Biochemist: The target is a MarR-family DNA-binding transcriptional regulator from Pseudomonadota.

Target sequence: MICFALYSASHAMQAAYKPLLDPLGLTYPQYLVLTDLWGQNDQTVGALGRALRLESNTLTPLLKRMEAQGLISRSRDKADERQVRIRLTQEGQAMQARAAHVPGCLLERTGLTLDQASDLRDAITALRDRLLASRD

Starting antibody Fv, numbered sequentially along each chain: VH: QVQLVESGGGVVQPGRSLRLSCAASGFTISSARMHWVRQAPGKGLEWVAVILRSVDQTYSVDSVKGRFTISRDNSKNTLFLQMNSLRAEDTAVYYCAKAVPTLRGLETLDVWGQGTTVTVSS VL: QSVLTQPPSVSAAPGQKVTISCSGSSSNVVFYAISWYQQLPGTAPKLLIYDNNKRPSGIPDRFSGSKSGTSTTLGITGLQTGDEADYYCGTSHLFSDKFVFGGGTKLTVL

The two are predicted to dock like this:
């Protein structure tokens, strides 16, 4: 059943990340937030939610915890004070080097080659976007 | 040796159609994301479209959406760009490019063809 | 309309060092991993640097890449007249399947 295969694989993937992220003091959702910010720092909460496909009621508590950990800062947008901007702190930026091993170690745990992992990513991406395009 | 060779360029009037081909050798075309990139005379590179590995999912730049279709024929190891409703601003050299994945899931364009020229003028 | 900003031109004499920057269209935008492409006059682009600082086989070590904060830089040492070309940065977005190039930088070797 394709729906159960996707559901259970998602949980297994997050569980595989845990031993790699625990020494860094990160949860999987926090790692995704940092990964996006390492690629594009200084985003509104809305932009970050769209990139990660997370609702604001899930994202806001996550960001508050990350701020308390000293990984990010939250401040009002100068151009639109109703929006909150998220920036990496010095510690949040430095975490990129400490996490540099995570992608390679995770790939080893999957037992997939880079090509096999890329094939799987593209198949899942196509399924997701076809389902989203059919939404009404 | 990995190679890409584009063909099918030419001079056409606005509103007409043209189909570009990109023959691949040295690799199986469905084993990589494949891209079209264009360059207007005297201008920079502009990404046009991508087709994903082994599947028919595609993405394109907004300016060509609905007019251009990227596709491939795996039995001929060939990539295509169907260009409909051509406009003067579509005038460019068109390159096909092969992507290679990186560990972080980002892609880079490691092999390029020599390009084929499309001129749209009245 | 490029979201990656490069200086339009740079120049230096043979043997010198030059750098070419690539950054988001605003100072607040940092792209994931940048690749660099060299386009010699009248030729197709060629991959020069990938993943910010890695060289494909056959690219001499006088070409280097680095990333610092919101900016990514291509460095060329021991400049040769044959390095005169257009240089483009490019990236695929980590959470998107689209690709984007910078506006390009013309290197002149005087």
């Amino acid at each position: 059943m394709i729906c159960f295969a996707l559901y259970s694989a998602s949980h297994a993937m997050q569980a595989a990340y845990k031993p790699l992220l625990d020494p860094l003091g990160l949860t999987y959702p926090q790692y995704l937030v940092l990964t996006d910010l390492w690629g594009q720092n200084d985003q509104t909460v809305g932009a970050l939610g769209r990139a990660l496909r997370l609702e604001s009621n899930t994202l806001t508590p996550l960001l508050k915890r990350m701020e308390a950990q000293g990984l990010i800062s939250r401040s009002r947008d100068k151009a639109d004070e109703r929006q909150v901007r998220i920036r990496l702190t010095q510690e949040g930026q430095a975490m990129q080097a400490r996490a540099a091993h995570v992608p390679g170690c995770l790939l080893e745990r999957t037992g997939l080659t880079l090509d096999q992992a890329s094939d799987l990513r593209d198949a899942i991406t196509a399924l997701r976007d076809r389902l989203l395009a059919s939404r009404d | 040796q990995v190679q890409l060779v584009e063909s099918g360029g030419g001079v056409v009037q606005p509103g007409r159609s043209l189909r570009l081909s990109c023959a691949a050798s040295g690799f199986t075309i469905s084993s990589a994301r494949m891209h079209w990139v264009r360059q207007a005379p005297g201008k920079g590179l502009e990404w046009v479209a991508v087709i994903l590995r082994s599947v028919d999912q595609t993405y394109s730049v907004d300016s060509v959406k609905g007019r251009f279709t990227i596709s491939r024929d795996n039995s001929k190891n060939t990539l295509f760009l169907q260009m409909n409703s051509l406009r003067a601003e579509d005038t460019a050299v068109y390159y096909c490019a092969k992507a290679v994945p990186t560990l972080r899931g980002l892609e880079t364009l490691d092999v390029w063809g020599q390009g084929t020229t499309v001129t749209v003028s009245s | 309309q490029s979201v990656l900003t490069q200086p339009p031109s740079v120049s230096a004499a043979p043997g010198q060092k030059v750098t070419i920057s690539c950054s988001g269209s605003s100072s607040n935008v940092v792209f994931y991993a940048i690749s660099w492409y060299q386009q010699l006059p009248g030729t197709a682009p060629k991959l020069l640097i990938y993943d910010n600082n890695k060289r494909p086989s056959g690219i001499p070590d006088r070409f280097s890449g680095s990333k610092s904060g919101t900016s990514t830089t291509l460095g060329i040492t021991g400049l040769q007249t044959g390095d005169e070309a257009d240089y483009y940065c490019g990236t695929s977005h980590l959470f998107s399947d689209k690709f984007v190039f910078g506006g390009g930088t013309k290197l002149t070797v005087l």

Structural biologist: The structures and outcomes here are all computed predictions, and none has been checked by experiment.

Biochemist: How do you rate VL Asn28Gln/Phe31Gly as a change to binding?

Structural biologist: Beneficial, the predictions say. In CDR-L1, VL Gln28 grazes target Asn41 as the asparagine does, while VL Gly31 sheds the ring and brushes target Trp38 as well as Gly39. Elsewhere, VL His93 settles against target Asp36, and VH Arg53 loses a hydrogen bond to the target's Asp115 backbone. These shifts single out neither mutation, and both enter the working design.

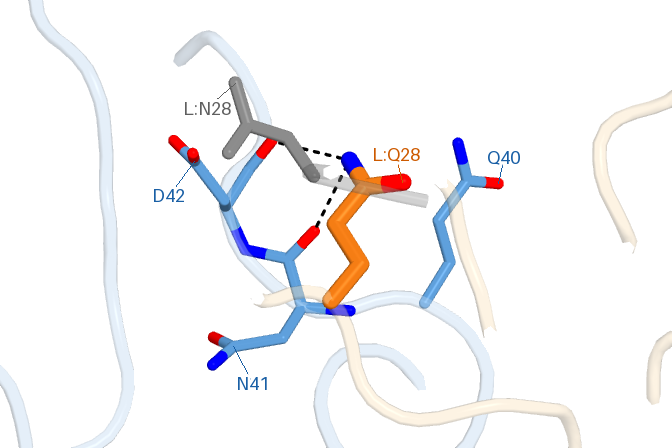
VL Asn28Gln is shown with the old side chain gray, the new one orange, and target Gln40, Asn41 and Asp42 blue. Here and below, any dashes link polar atoms that lie close in one sampled model; only those that persist from model to model count as bonds in the text.

Biochemist: Is binding increased, decreased or unchanged with VL Asp97Glu?

Structural biologist: Predicted binding is increased. The CDR-L3 aspartate only skims target Thr125 and Arg128, whereas glutamate rests against Thr125. Its extra methylene probably supplies the reach while preserving the charge. The working design takes this mutation too.

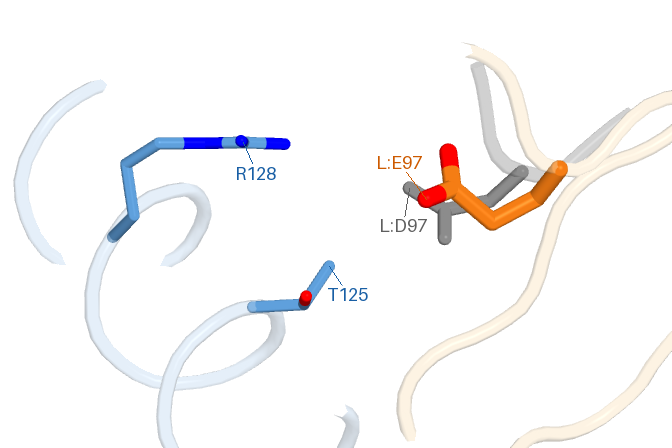
VL Asp97Glu is shown with target Thr125 and Arg128.

Biochemist: Should VH Leu52His go into affinity maturation?

Structural biologist: No, it is predicted to undermine binding severely. In CDR-H2, leucine lies against target Asp122 and Thr125, but histidine keeps only Asp122. Neighbouring VH Arg53 also lets go of target Ser118 and Asp122, and new contacts elsewhere do not compensate. A flat, polar ring seems to fit this helix poorly.

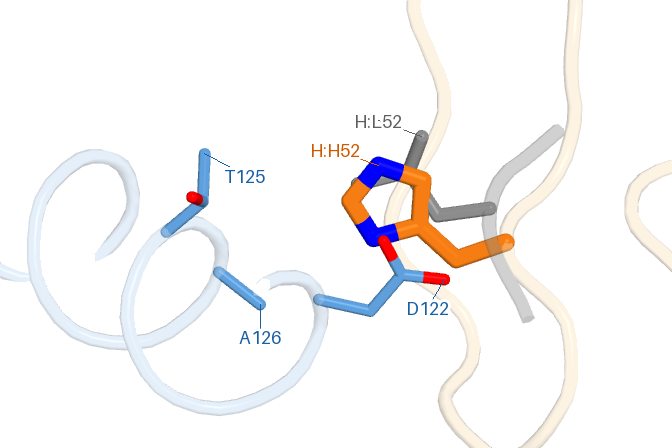
VH Leu52His is shown with target Asp122, Thr125 and Ala126.

Biochemist: Does VL Tyr32Ile make the antibody less sticky toward the target?

Structural biologist: No, it is modelled as about equally sticky. The CDR-L1 tyrosine has glancing contacts that include target Trp38 and Gly39, while isoleucine packs against target Thr35 and Trp38. That closer fit brings no evident advantage, so tyrosine stays.

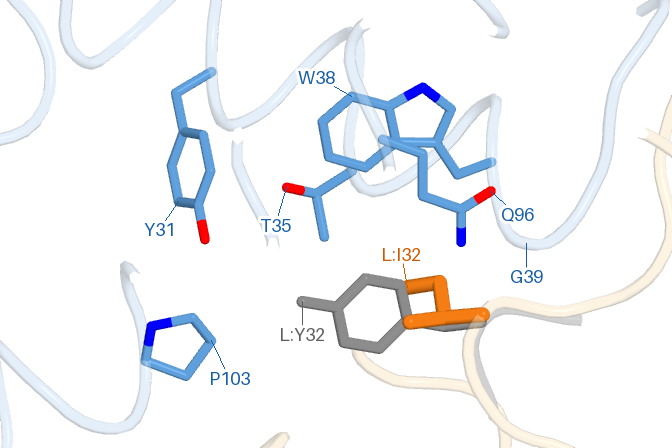
VL Tyr32Ile is shown with target residues including Thr35, Trp38 and Gly39.

Biochemist: Does binding rise after VL Val29Thr/Gly31Ala?

Structural biologist: No, predicted binding stays about flat. VL Val29 leans on target Asn41, and threonine adds a hydrogen bond to that residue's backbone and contact with target Gln40. VL position 31 remains marginal. The new bond may merely repay the cost of taking a hydroxyl out of water. Neither mutation is kept.

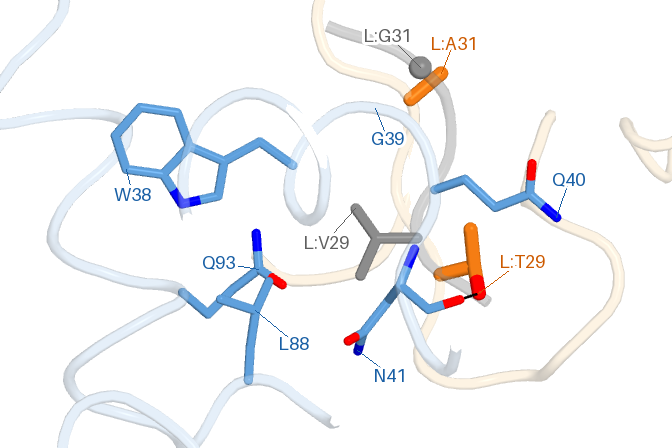
VL Val29Thr/Gly31Ala is shown with target residues including Gly39, Gln40 and Asn41.

Biochemist: What is your rating of VH Arg33Tyr with VL Gly31Glu?

Structural biologist: Very harmful to predicted binding. In CDR-H1, VH Arg33 forms a salt bridge with target Asp122, despite lying near the like-charged target Arg121. Tyrosine offers a hydrogen bond and packing instead, and some CDR-H2 contacts slip. VL Glu31, like glycine, hardly reaches target Gly39. The lost charge pair is a plausible cause, though the two mutations are not separated.

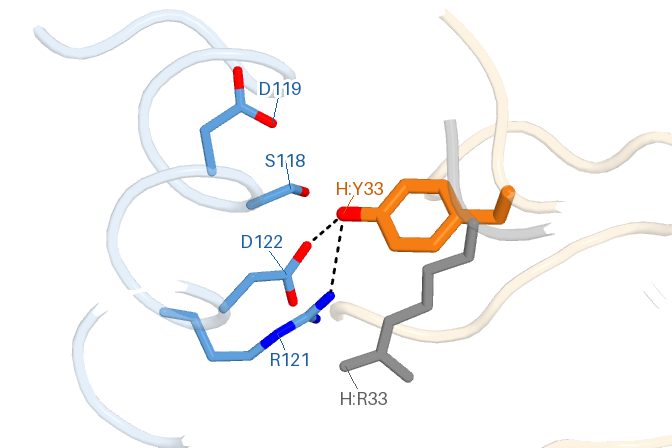
VH Arg33Tyr is shown with target Ser118, Asp119, Arg121 and Asp122.

Biochemist: How would you classify the effect of VH Thr102Ile/Leu103Phe?

Structural biologist: Computed binding is essentially unchanged. In CDR-H3, position 102 skims target Leu114 either way. VH Phe103 trades leucine's light contacts with target Pro103, Leu107 and Leu114 for packing against Gly104. The patch seems to accept extra bulk without rewarding it, and the working design stands.

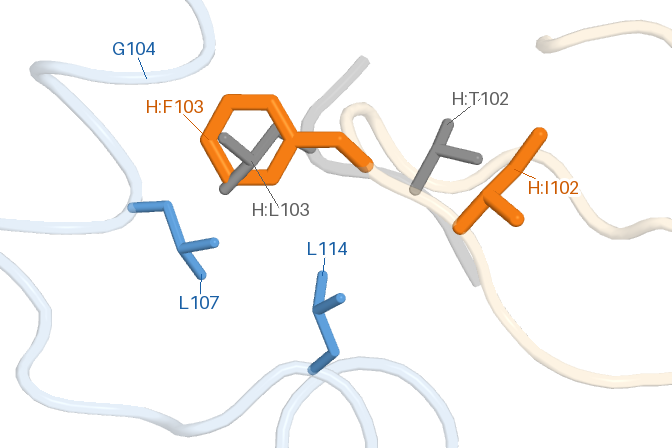
VH Thr102Ile/Leu103Phe is shown with target Gly104, Leu107 and Leu114.

Biochemist: Is VH Tyr59Lys with VL Phe95Tyr worth carrying forward?

Structural biologist: No, this mutant is expected to bind far more weakly. VH Tyr59 hydrogen-bonds to target Asp129. Lysine makes a salt bridge there, but brings its charge close to VH Arg53 and target Arg128. VL Tyr95 retains phenylalanine's packing against target Leu32, Thr35, Asp36 and Leu52, adding a hydrogen bond to the Leu32 backbone. Charge repulsion or a partly buried hydroxyl could outweigh the new bonds, so either mutation may be responsible.

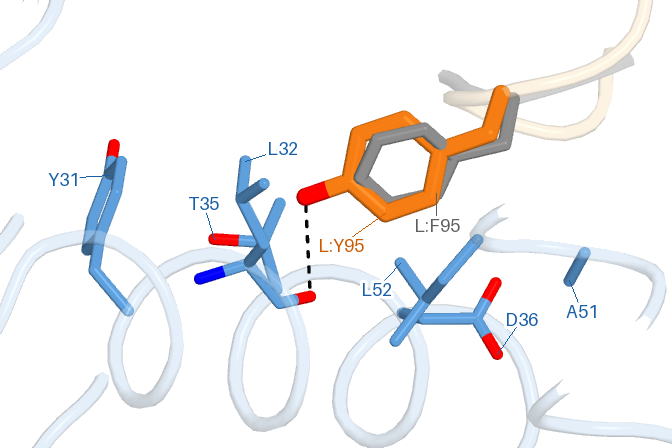
VL Phe95Tyr is shown with target residues including Leu32, Thr35, Asp36 and Leu52.

Biochemist: With VH Leu52Thr, does the antibody become less sticky?

Structural biologist: Yes, much less sticky in the predictions. Threonine holds target Asp122 but gives up Thr125, and VH Arg53 again parts from target Ser118 and Asp122. Since a small polar residue and a polar ring share these losses, leucine's nonpolar shape probably both covers the helix and positions its neighbour.

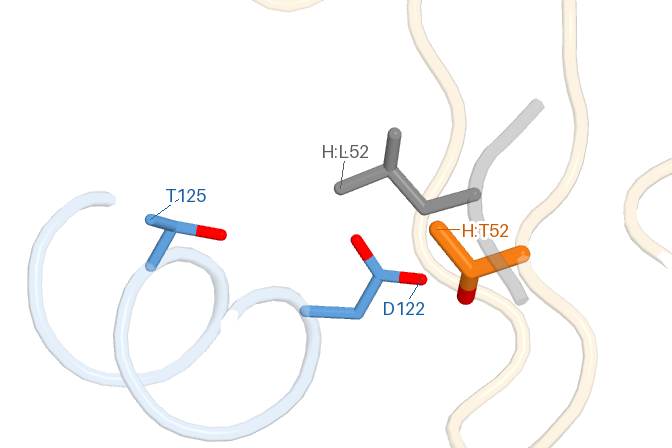
VH Leu52Thr is shown with target Asp122 and Thr125.

Biochemist: Does binding go up with VH Gln57Pro?

Structural biologist: No, it is predicted to fall. Both residues sit against target Ala126, and VH Val55 even gains contact with target Asp122, so the contacts do not explain the drop. Proline may constrain the CDR-H2 backbone unfavourably. Glutamine stays.

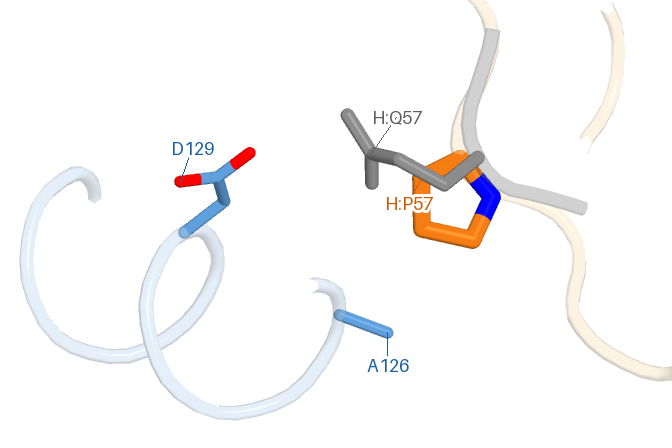
VH Gln57Pro is shown with target Ala126 and Asp129.

Biochemist: How does VL His93Leu rate?

Structural biologist: Most likely neutral, going by the predictions. The CDR-L3 histidine hydrogen-bonds to target Asp36, whereas leucine finds no lasting contact. Meanwhile, VL Lys67 gains a hydrogen bond to target Gln96. The histidine's bond is apparently either minor or compensated, and the working design is unchanged.

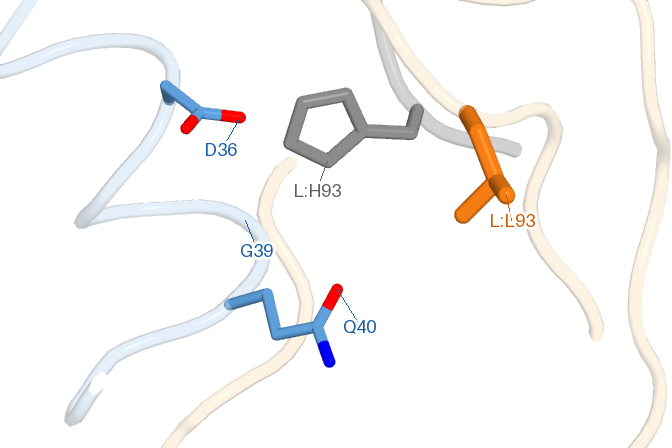
VL His93Leu is shown with target Asp36, Gly39 and Gln40.

Biochemist: Does VL Tyr32Pro leave binding increased, decreased or unchanged?

Structural biologist: Roughly unchanged, as modelled. Proline still brushes target Trp38 and Gly39, dropping tyrosine's faint contacts with target Tyr31, Gln96 and Pro103. Together with the isoleucine mutant, this suggests that the aromatic ring contributes little, though it remains in the working design.

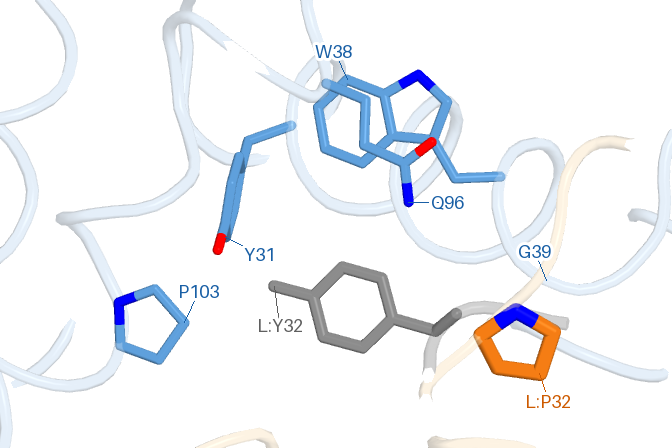
VL Tyr32Pro is shown with target Tyr31, Trp38, Gly39, Gln96 and Pro103.

Biochemist: Should affinity maturation include VH Arg104Met with VL His93Gly?

Structural biologist: That is optional, as predicted binding seems unaffected. Methionine loses VH Arg104's light touch on target Ala100 and Pro103. Glycine removes the hydrogen bond to target Asp36, while VL Gly31 gains a backbone hydrogen bond with target Gly39. The histidine again looks dispensable, but neither mutation is adopted.

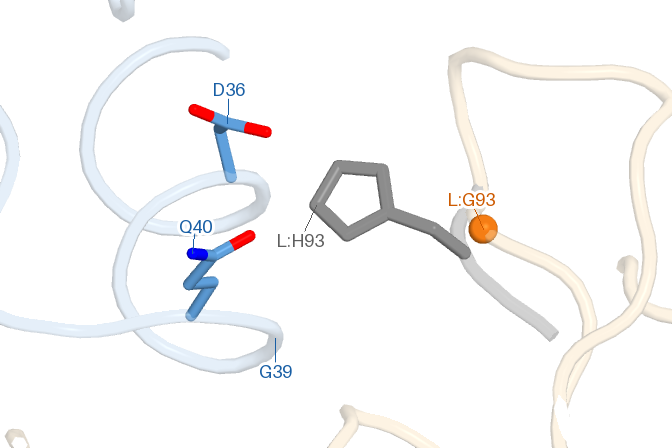
VL His93Gly is shown with target Asp36, Gly39 and Gln40.

Biochemist: Is the VH Thr102Ala/Glu107Arg mutant less sticky?

Structural biologist: Yes, it is computed to be far less sticky. VH Glu107 in CDR-H3 forms a salt bridge with target Arg121, and arginine there sets positive against positive. VH Ala102 loses a slight contact with target Leu114, and CDR-H2 packing loosens. Charge reversal is the likelier cause, although no mutant isolates it.

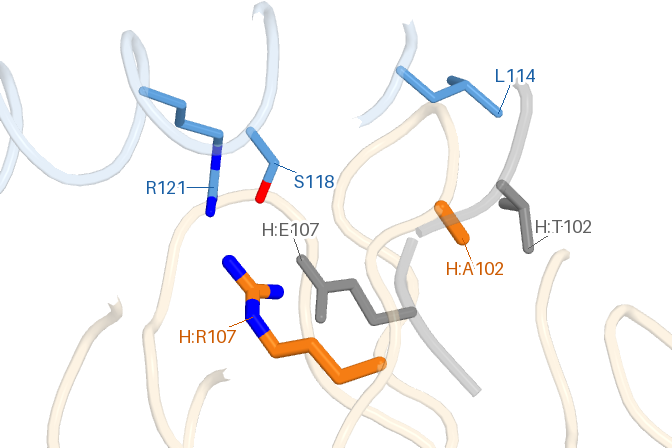
VH Thr102Ala/Glu107Arg is shown with target Leu114, Ser118 and Arg121.

Biochemist: Does VH Arg53Asn/Leu103Tyr raise binding?

Structural biologist: No, predicted binding falls steeply. VH Arg53 forms salt bridges with target Asp115 and Asp119. Asparagine keeps the contacts with target Asp122, but replaces those bridges with just a hydrogen bond to Asp119. VH Tyr103 lies against target Gly104, as the tolerated phenylalanine does. That points toward the loss of arginine's charge and reach, without clearing the tyrosine.

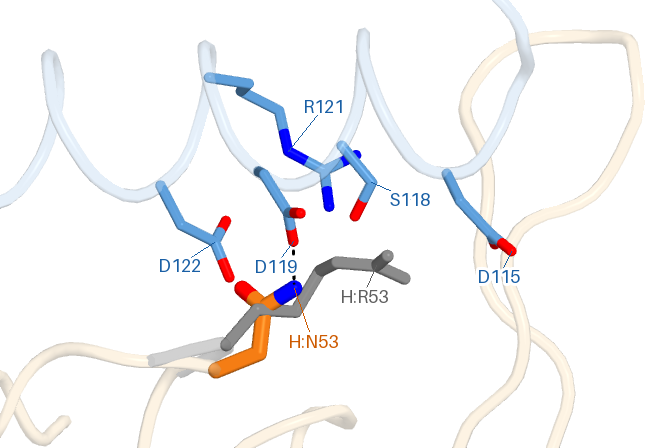
VH Arg53Asn is shown with target residues including Asp115, Asp119 and Asp122.

Biochemist: How would you rate VH Ser54Arg/Thr102Leu?

Structural biologist: Beneficial, according to the predictions. VH Ser54 scarcely reaches target Asp119, whereas arginine packs against it and forms a salt bridge. VH Leu102 grazes target Leu114 much as threonine does. Nearby, VH Arg104 gains packing with target Pro103, and VH Pro101 loses it with target Ser118. Added positive charge plausibly suits this acidic stretch, but the gain belongs to the pair, and both join the working design.

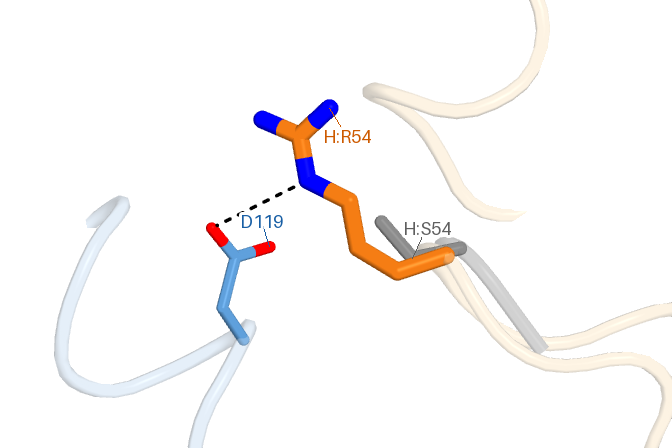
VH Ser54Arg is shown with target Asp119.

Biochemist: How do you classify binding after VH Arg54Gly with VL Val29Thr?

Structural biologist: About unchanged in the predictions. Glycine gives up the salt bridge and packing with target Asp119. VL Val29, now resting against target Gln93, becomes a threonine that only skims target Trp38. The contacts do not explain this tolerance, which cautions against crediting VH Arg54 alone for the previous gain. The working design stays as it is.

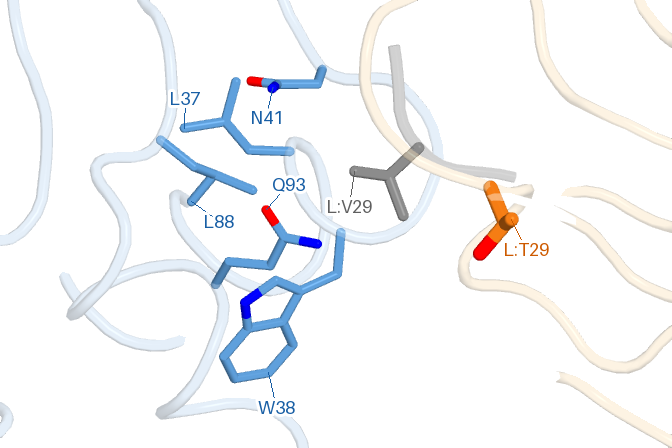
VL Val29Thr is shown with target residues including Trp38, Asn41 and Gln93.

Biochemist: Which design is best overall?

Structural biologist: The one combining VH Ser54Arg/Thr102Leu with VL Asn28Gln/Phe31Gly/Asp97Glu. It is predicted to bind far better than the start, with a confidently modelled interface in which VL Gln28 now hydrogen-bonds to the backbone of target Asn41 and Asp42.

Its sequence is: VH: QVQLVESGGGVVQPGRSLRLSCAASGFTISSARMHWVRQAPGKGLEWVAVILRRVDQTYSVDSVKGRFTISRDNSKNTLFLQMNSLRAEDTAVYYCAKAVPLLRGLETLDVWGQGTTVTVSS VL: QSVLTQPPSVSAAPGQKVTISCSGSSSQVVGYAISWYQQLPGTAPKLLIYDNNKRPSGIPDRFSGSKSGTSTTLGITGLQTGDEADYYCGTSHLFSEKFVFGGGTKLTVL

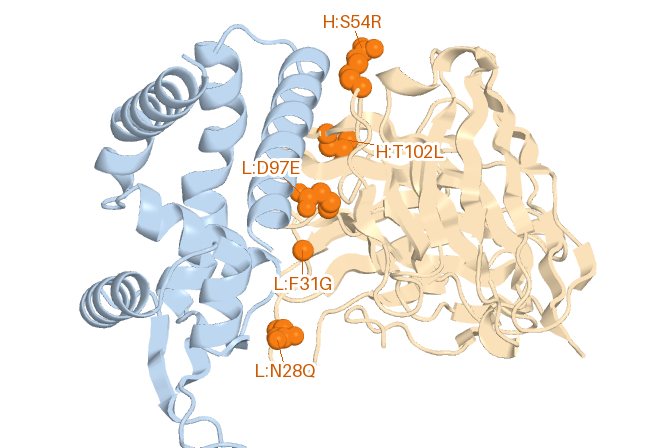
The whole final complex is shown with the target pale blue, the binder pale orange, and side chains that differ from the start as orange spheres.

Biochemist: So what does this target want from a binder?

Structural biologist: The predictions favour matching the charges along the target helix from Asp115 to Asp129. That means arginine at VH 53 for target Asp115 and Asp119, arginine at VH 33 for target Asp122, and glutamate at VH 107 for target Arg121, though each inference rests on a double mutant. Single mutants support nonpolar leucine at VH 52, glutamine over proline at VH 57, and the longer glutamate at VL 97 to reach target Thr125.

They also favour keeping VH Tyr59 on target Asp129 together with VL Phe95 against target Leu32 and Leu52. VL Gln28 with Gly31, and VH Arg54 with Leu102, are supported as pairs. VL 29, 32 and 93 and VH 104 appear tolerant of the changes tried.

The predictions argue against polar replacements for VH Leu52, removing or reversing the central charges, and crowding like charges together. An extra hydrogen bond or salt bridge does not by itself promise better predicted binding.